The target was a winged helix-turn-helix transcriptional regulator from Actinomycetes: MPAIPTSQWSDPKLSPPRRGEKAFAQDLDARLGTYVKLAEQAIIAEKSVALRDYDLSVAQYATMMALYYVPGQSAAQLARTAAVTPQTMANVLSKLEDKRLIDRVPSDVHSRVNVVTLTAAGEALVLRADEGARNVEQRIRDEFTPEEGAQLRDLLRRLAVVLRGEEE

The starting design was a 74-residue minibinder: GVEDMDEDELQTEFNFLFLELLRIVKKNPKLQIRVLAVLQFLFGYIKDNPEGLKKVLKNREWILEYFEEEAKKQ

Predicted starting complex, target first:
């Protein structure tokens, strides 16, 4: 059974590779973008593990950290900061409110707009959760020498710049 | 169940599935390229597709068993 059977998924987009699995995997292995995506996902996934002890998703944590530094943001501002859809942010905020970690209050500037602040319990929780989340970054720093870390940062920065539409 | 999960809950469960796949690769390095191919397929399938993410998670046991069986062939 070398490929995922498509019949179990009932979605045509889940078709297995039509060429041999080995050739497809070799093509992916040759692409730097494959490893960038894997590294990003690994960091996100390890944060999910670290945040499990605090009953927070990564998005909930990111939202609370944003509010810790900049209280009184609207749901739209928070969605942009957390890089999630407005619908996802609405659900995140609903769950944080149910846990009594945030309050919604009318904006001082625009009374039809509600803004979000952390409760005292929310502030205390996010600071503890942040200690756990920082362990992921510490593990990355411990893996590399200072020279390797600087090189990696510079190479990733260069990759991001080349993709922003600079001609040649 | 999965059908009752919102997008944030689904993403969290996917993060856990992802780590299980990385654990399989760590224990079975010869599977790295094959797991990579499946992960890249899954990333494309679930992108901006909450229903696709639900389908992946409903099949999480099958996905993990597939690689456990492949590891036995190594």
């Amino acid at each position: 059974m070398p490929a995922i059977p498509t019949s179990q998924w009932s979605d045509p987009k889940l078709s297995p590779p039509r060429r041999g699995e080995k050739a497809f995997a070799q093509d992916l292995d040759a692409r730097l973008g494959t490893y960038v995506k894997l590294a990003e996902q690994a960091i996100i996934a390890e944060k999910s593990v670290a945040l499990r002890d605090y009953d927070l998703s990564v998005a909930q944590y990111a939202t609370m950290m944003a509010l810790y530094y900049v209280p009184g943001q609207s749901a739209a501002q928070l969605a942009r900061t957390a890089a999630v859809t407005p619908q996802t942010m609405a659900n995140v905020l609903s769950k944080l409110e149910d846990k009594r970690l945030i309050d919604r209050v009318p904006s001082d500037v625009h009374s039809r707009v509600n803004v979000v602040t952390l409760t005292a319990a929310g502030e205390a929780l996010v600071l503890r959760a942040d200690e756990g989340a920082r362990n992921v970054e510490q593990r990355i720093r411990d893996e590399f020498t200072p020279e390797e870390g600087a090189q990696l940062r510079d190479l990733l920065r260069r990759l991001a710049v080349v993709l922003r539409g600079e001609e040649e | 169940g999965v059908e009752d999960m919102d997008e944030d809950e689904l993403q969290t469960e996917f993060n856990f599935l992802f780590l299980e796949l990385l654990r399989i690769v760590k224990k079975n390095p010869k599977l790295q390229i094959r797991v990579l191919a499946v992960l890249q397929f899954l990333f494309g399938y679930i992108k901006d597709n909450p229903e696709g993410l639900k389908k992946v998670l409903k099949n999480r046991e099958w996905i993990l068993e597939y690689f456990e069986e492949e590891a036995k062939k190594q």

At the site, the binder's first helix lay along the target's helical stretch from L38 to R52, with its acidic front end near target S57, T88, V92 and K95. Its second helix met the target from E21 to Q41 and, along with the third, touched the target's N-terminal segment. All structures and outcomes here were computed rather than measured, and real binding may differ. Each design was compared with the parent, meaning the best design up to that point.

The binder with D8→M was expected to bind far less avidly than the parent. In the first helix, D8 had hydrogen-bonded to target S57 and rested against target V92. With methionine, the model could not place the binder reliably. Methionine is a poor hydrogen-bond partner, so losing the bond to serine was a plausible cause.

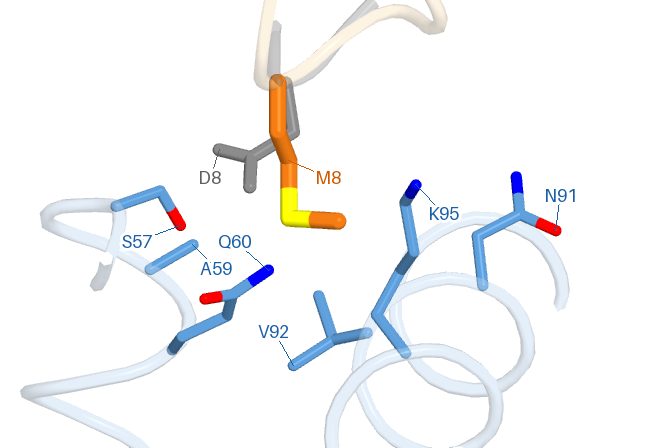
D8→M near target S57, V92 and K95, with the old side chain in gray, the new one in orange and target residues in blue. The close-ups each come from a single predicted structure, whose polar contacts are dashed; the discussion ignores those that don't recur across predictions.

Judged against the parent, the D8→I design had a much looser predicted hold. Again, no trustworthy pose emerged. Isoleucine might seem a natural neighbor for target V92, but its branched hydrocarbon offers nothing to the hydroxyl of target S57, and greasiness was apparently no substitute.

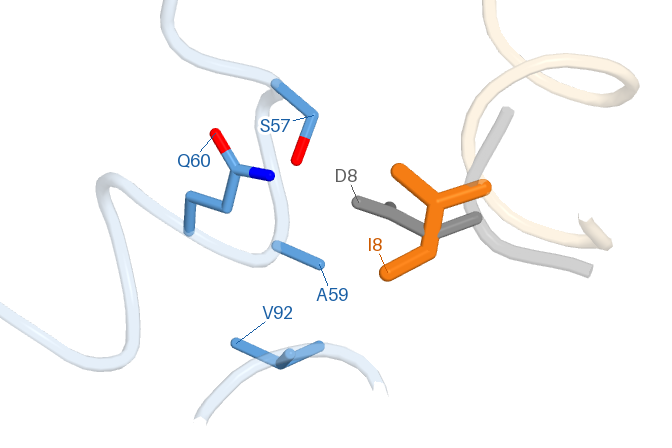
D8→I with target S57, A59, Q60 and V92.

Applied to the parent, F41→Y was about neutral for modelled binding. This second-helix phenylalanine had leaned on target L14 and S15. Tyrosine kept L14 and exchanged S15 for target P17 and F24, while binder A37 lost its own contact with F24. The gains and losses may have cancelled.

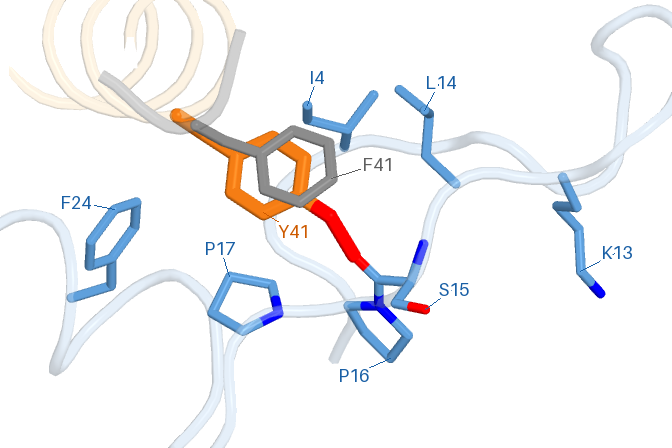
F41→Y among target residues including L14, S15, P17 and F24.

By the model's reckoning, A37→M made about as good a binder as the parent. Alanine, in the second helix, had touched target F24 and A25. Methionine kept both and also reached target E21 and L28. There seemed to be room for a longer side chain, but little reward for filling it.

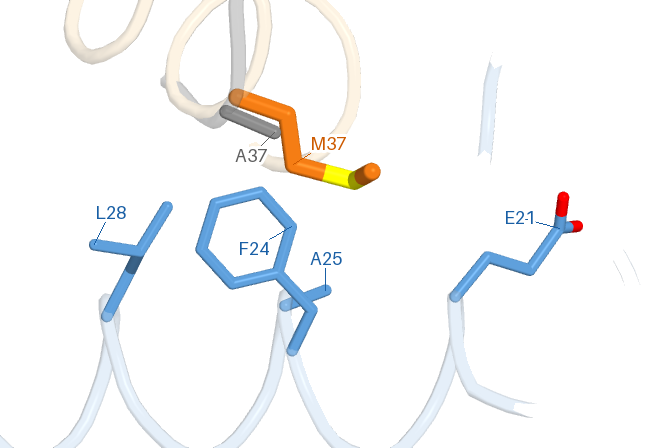
A37→M with target E21, F24, A25 and L28.

D8→S left the binder's predicted hold looser than the parent's. Aspartate's contacts with target S57 and V92 gave way to a pose too uncertain to interpret. The penalty was smaller than with methionine or isoleucine, perhaps because serine can still form hydrogen bonds, although it lacks aspartate's reach and charge.

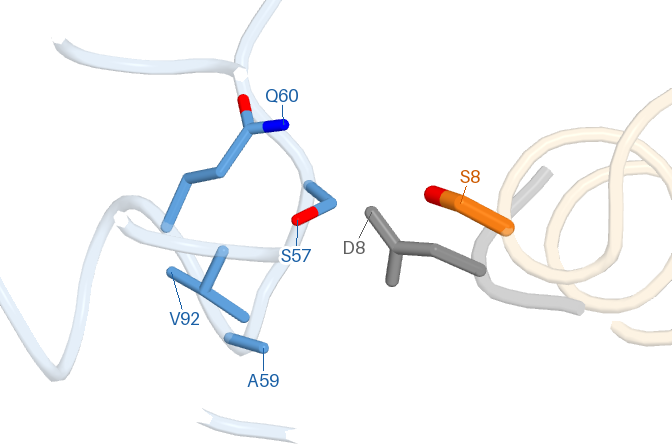
D8→S with target S57, A59, Q60 and V92.

With Y45→T, computed binding held roughly steady. The tyrosine, in the loop after the second helix, had lain against target L14, whereas threonine found no lasting partner. That ring contact probably contributed little.

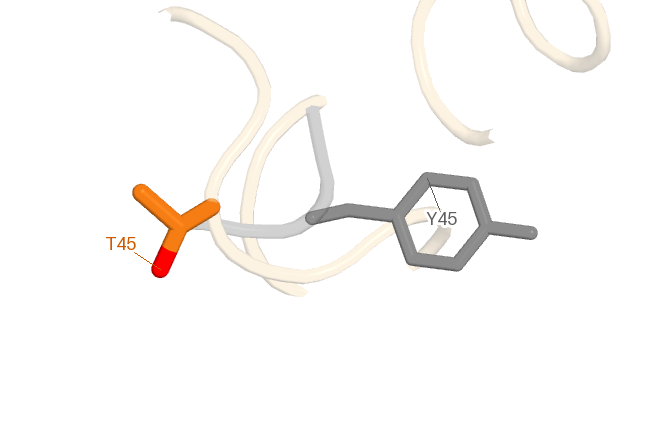
Y45→T, with the old binder laid onto the new pose and no target residue near enough to draw.

The F41→T design was predicted to bind about as avidly as the parent. Where phenylalanine had pressed against target L14 and S15, threonine only grazed target L14 and F24. Together with the tyrosine result, this suggested that binder position 41 did not need an aromatic ring.

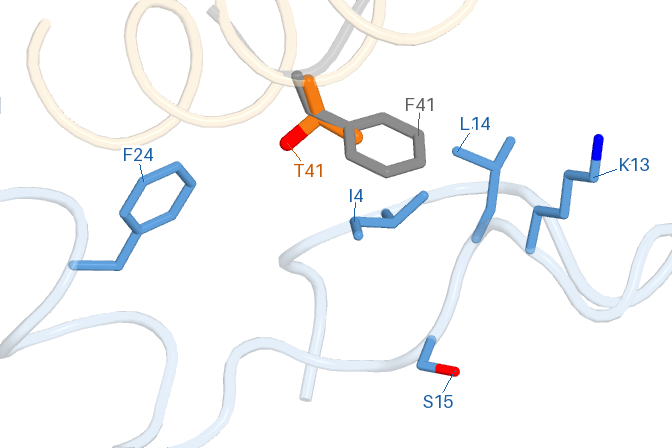
F41→T near target residues including L14, S15 and F24.

Next to the parent, E7→D gave a modelled hold that was neither clearly firmer nor looser. Glutamate, at the start of the first helix, had hydrogen-bonded to target T88. Aspartate, one carbon shorter, kept the charge but hardly reached that threonine, so the bond looked dispensable.

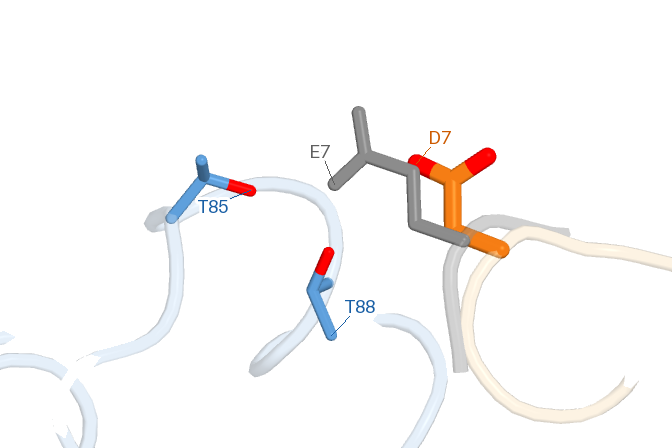
E7→D with target T85 and T88.

Introduced into the parent, F18→R strongly disfavored predicted binding. This first-helix ring had sat against target L38, Q41 and A42, and with arginine the model found no dependable pose. A long, charged side chain was probably costly to bury against this largely nonpolar patch.

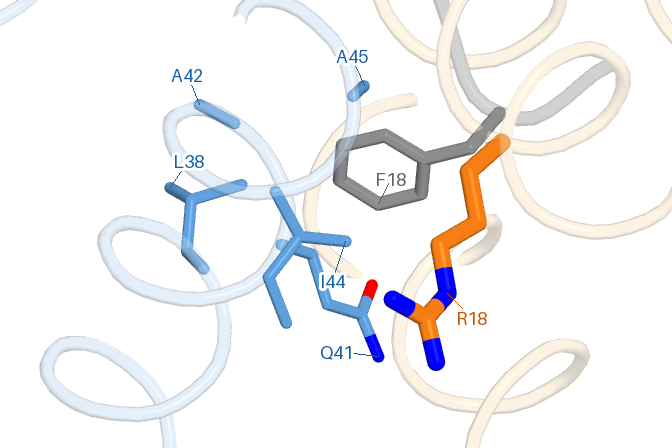
F18→R with target L38, Q41, A42, I44 and A45.

The model rated I33→Y about as strong a binder as the parent. Both side chains touched target A25 from the second helix, although with tyrosine, binder A37 lost its contact there. The larger ring seemed to be tolerated without gaining a new partner, and the starting design remained the parent.

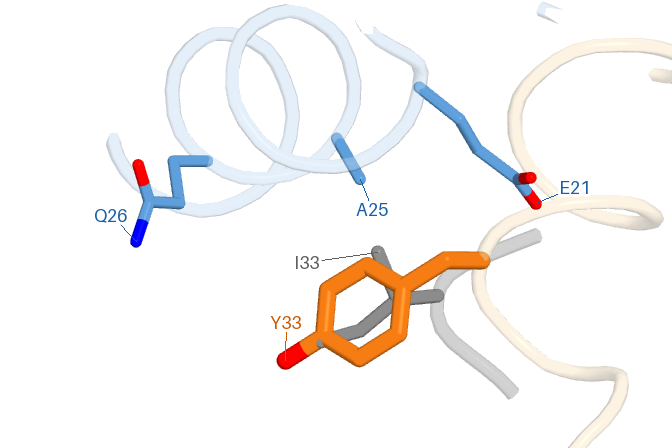
I33→Y with target E21, A25 and Q26.

L19→A left the computed hold tighter than the parent's. Leucine, in the first helix, had rested on target A45 and E46, while alanine only brushed those two and target V49. Nearby, however, binder F18 gained target A45 and binder L22 gained target A42. Trimming the side chain may have let the two helices settle closer. This design became the parent.

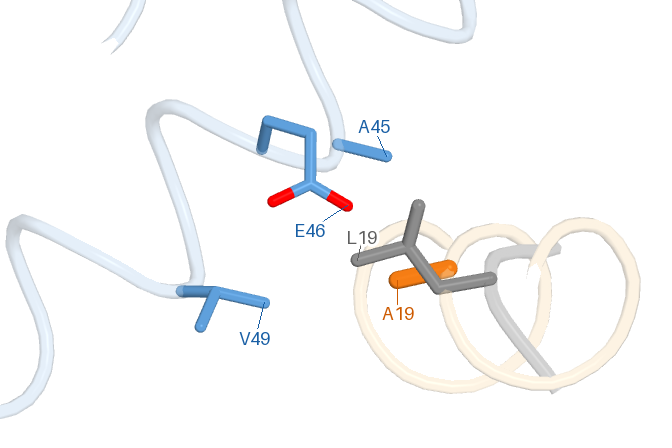
L19→A with target A45, E46 and V49.

With I63→F added, predicted binding improved. The third-helix isoleucine had only skimmed target W9 in the parent, and phenylalanine made no consistent target contact, so direct contacts did not explain the gain. The pose shifted: binder I33 picked up target Y35 and binder V38 picked up target E21, while binder F18 lost target L38 and A42, and binder L36 lost Y35. The ring may have acted indirectly, through the packing of the binder's own helices. The mutation was carried forward alongside L19→A.

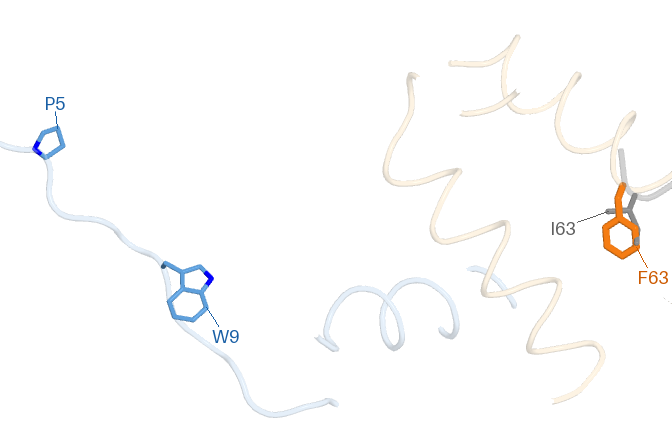
I63→F with target P5 and W9.

The binder with Y66→T was expected to bind about as avidly as this new parent. In the third helix, tyrosine had hydrogen-bonded to target E21, but threonine had no stable partner. The pose moved, bringing binder F18, V38 and F43 against target L38, I4 and K37, respectively. Meanwhile, binder D8 left target V92, and binder R34 and V38 both let go of E21. The trade appeared even, and the mutation was not kept.

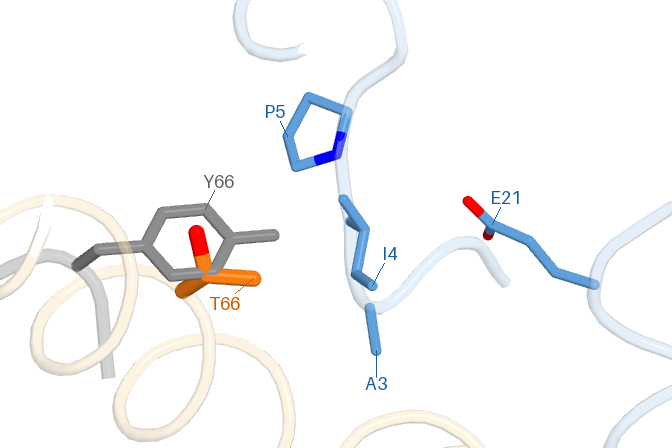
Y66→T with target A3, I4, P5 and E21.

Compared with the parent, the F18→D design had a looser modelled hold. Phenylalanine had covered target Q41 and A45, and aspartate retained only A45. Binder N15 lost target A45 and binder V38 lost target E21, although binder L36 gained target K37 and binder F63 gained target W9. Both charges had now fared poorly at position 18, on different parents, which pointed to a preference for a nonpolar side chain.

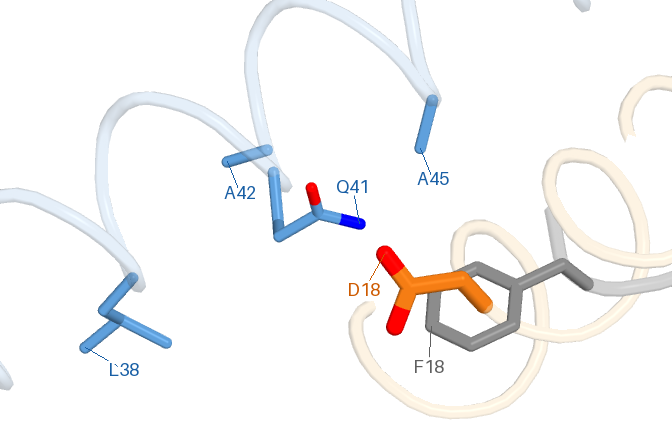
F18→D with target L38, Q41, A42 and A45.

Applied to the parent, L42→R favored binding in the prediction. This second-helix leucine had made no persistent contact with the target. Arginine lay against target E21 and formed a salt bridge with it, while binder F41 gained target G20 and E21. In exchange, binder R34 lost its own salt bridge to E21, binder V38 came away from that glutamate, and binder I33 left target A25. Position 42 may simply have been a better place from which to offer a positive charge. This design became the parent.

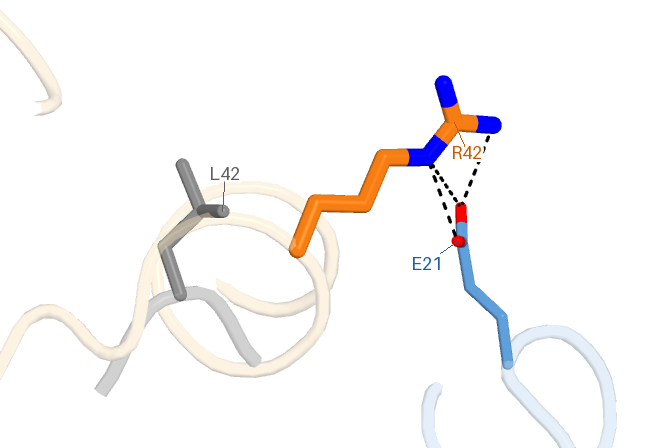
L42→R with target E21.

By the model's reckoning, D8→G made a far weaker binder than the parent. With no side chain, glycine lost both the hydrogen bond to target S57 and the contact with target V92. The binder also shifted, separating its E7, Q40 and F41 from target T88, F24 and G20, respectively. Glycine probably removed an anchor and may also have loosened the first helix.

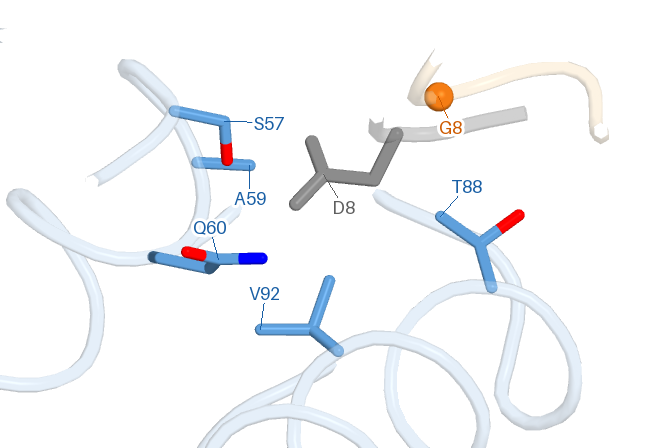
D8→G with target S57, A59, Q60, T88 and V92.

The best design overall combined L19→A, I63→F and L42→R, and ranked far above the start, with a confidently predicted interface: GVEDMDEDELQTEFNFLFAELLRIVKKNPKLQIRVLAVLQFRFGYIKDNPEGLKKVLKNREWFLEYFEEEAKKQ

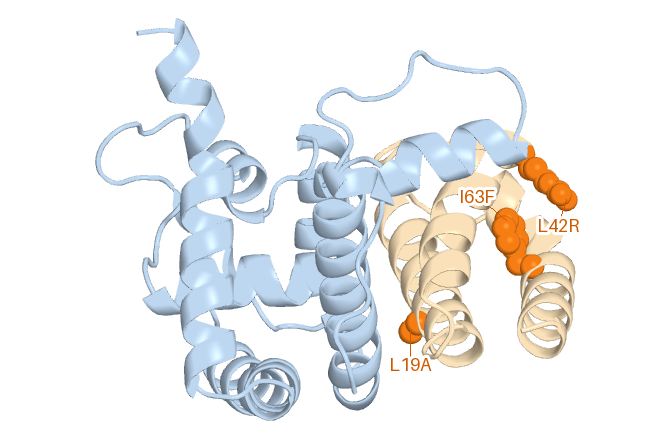
The whole final complex, with the target in pale blue, the binder in pale orange and the side chains changed from the start as orange spheres.

For this target, the predictions favored a first helix with aspartate at position 8, bonding to target S57, and a nonpolar ring at 18, against target Q41, A42 and A45. Next door at 19, a small alanine did better than leucine. Binder N15 and F16, and the salt bridges from binder D6 and E9 to target K95, also formed part of this interface, though no mutation tested them.

Elsewhere, the predictions favored arginine at binder position 42, facing target E21, and phenylalanine at 63, whose benefit seemed indirect. Binder positions 7, 33, 37, 41, 45 and 66 tolerated the mutations tried without clear gain. The changes to avoid, according to the model, were a charge of either sign at 18 and the replacement of D8 by a hydrophobic residue, glycine or even serine.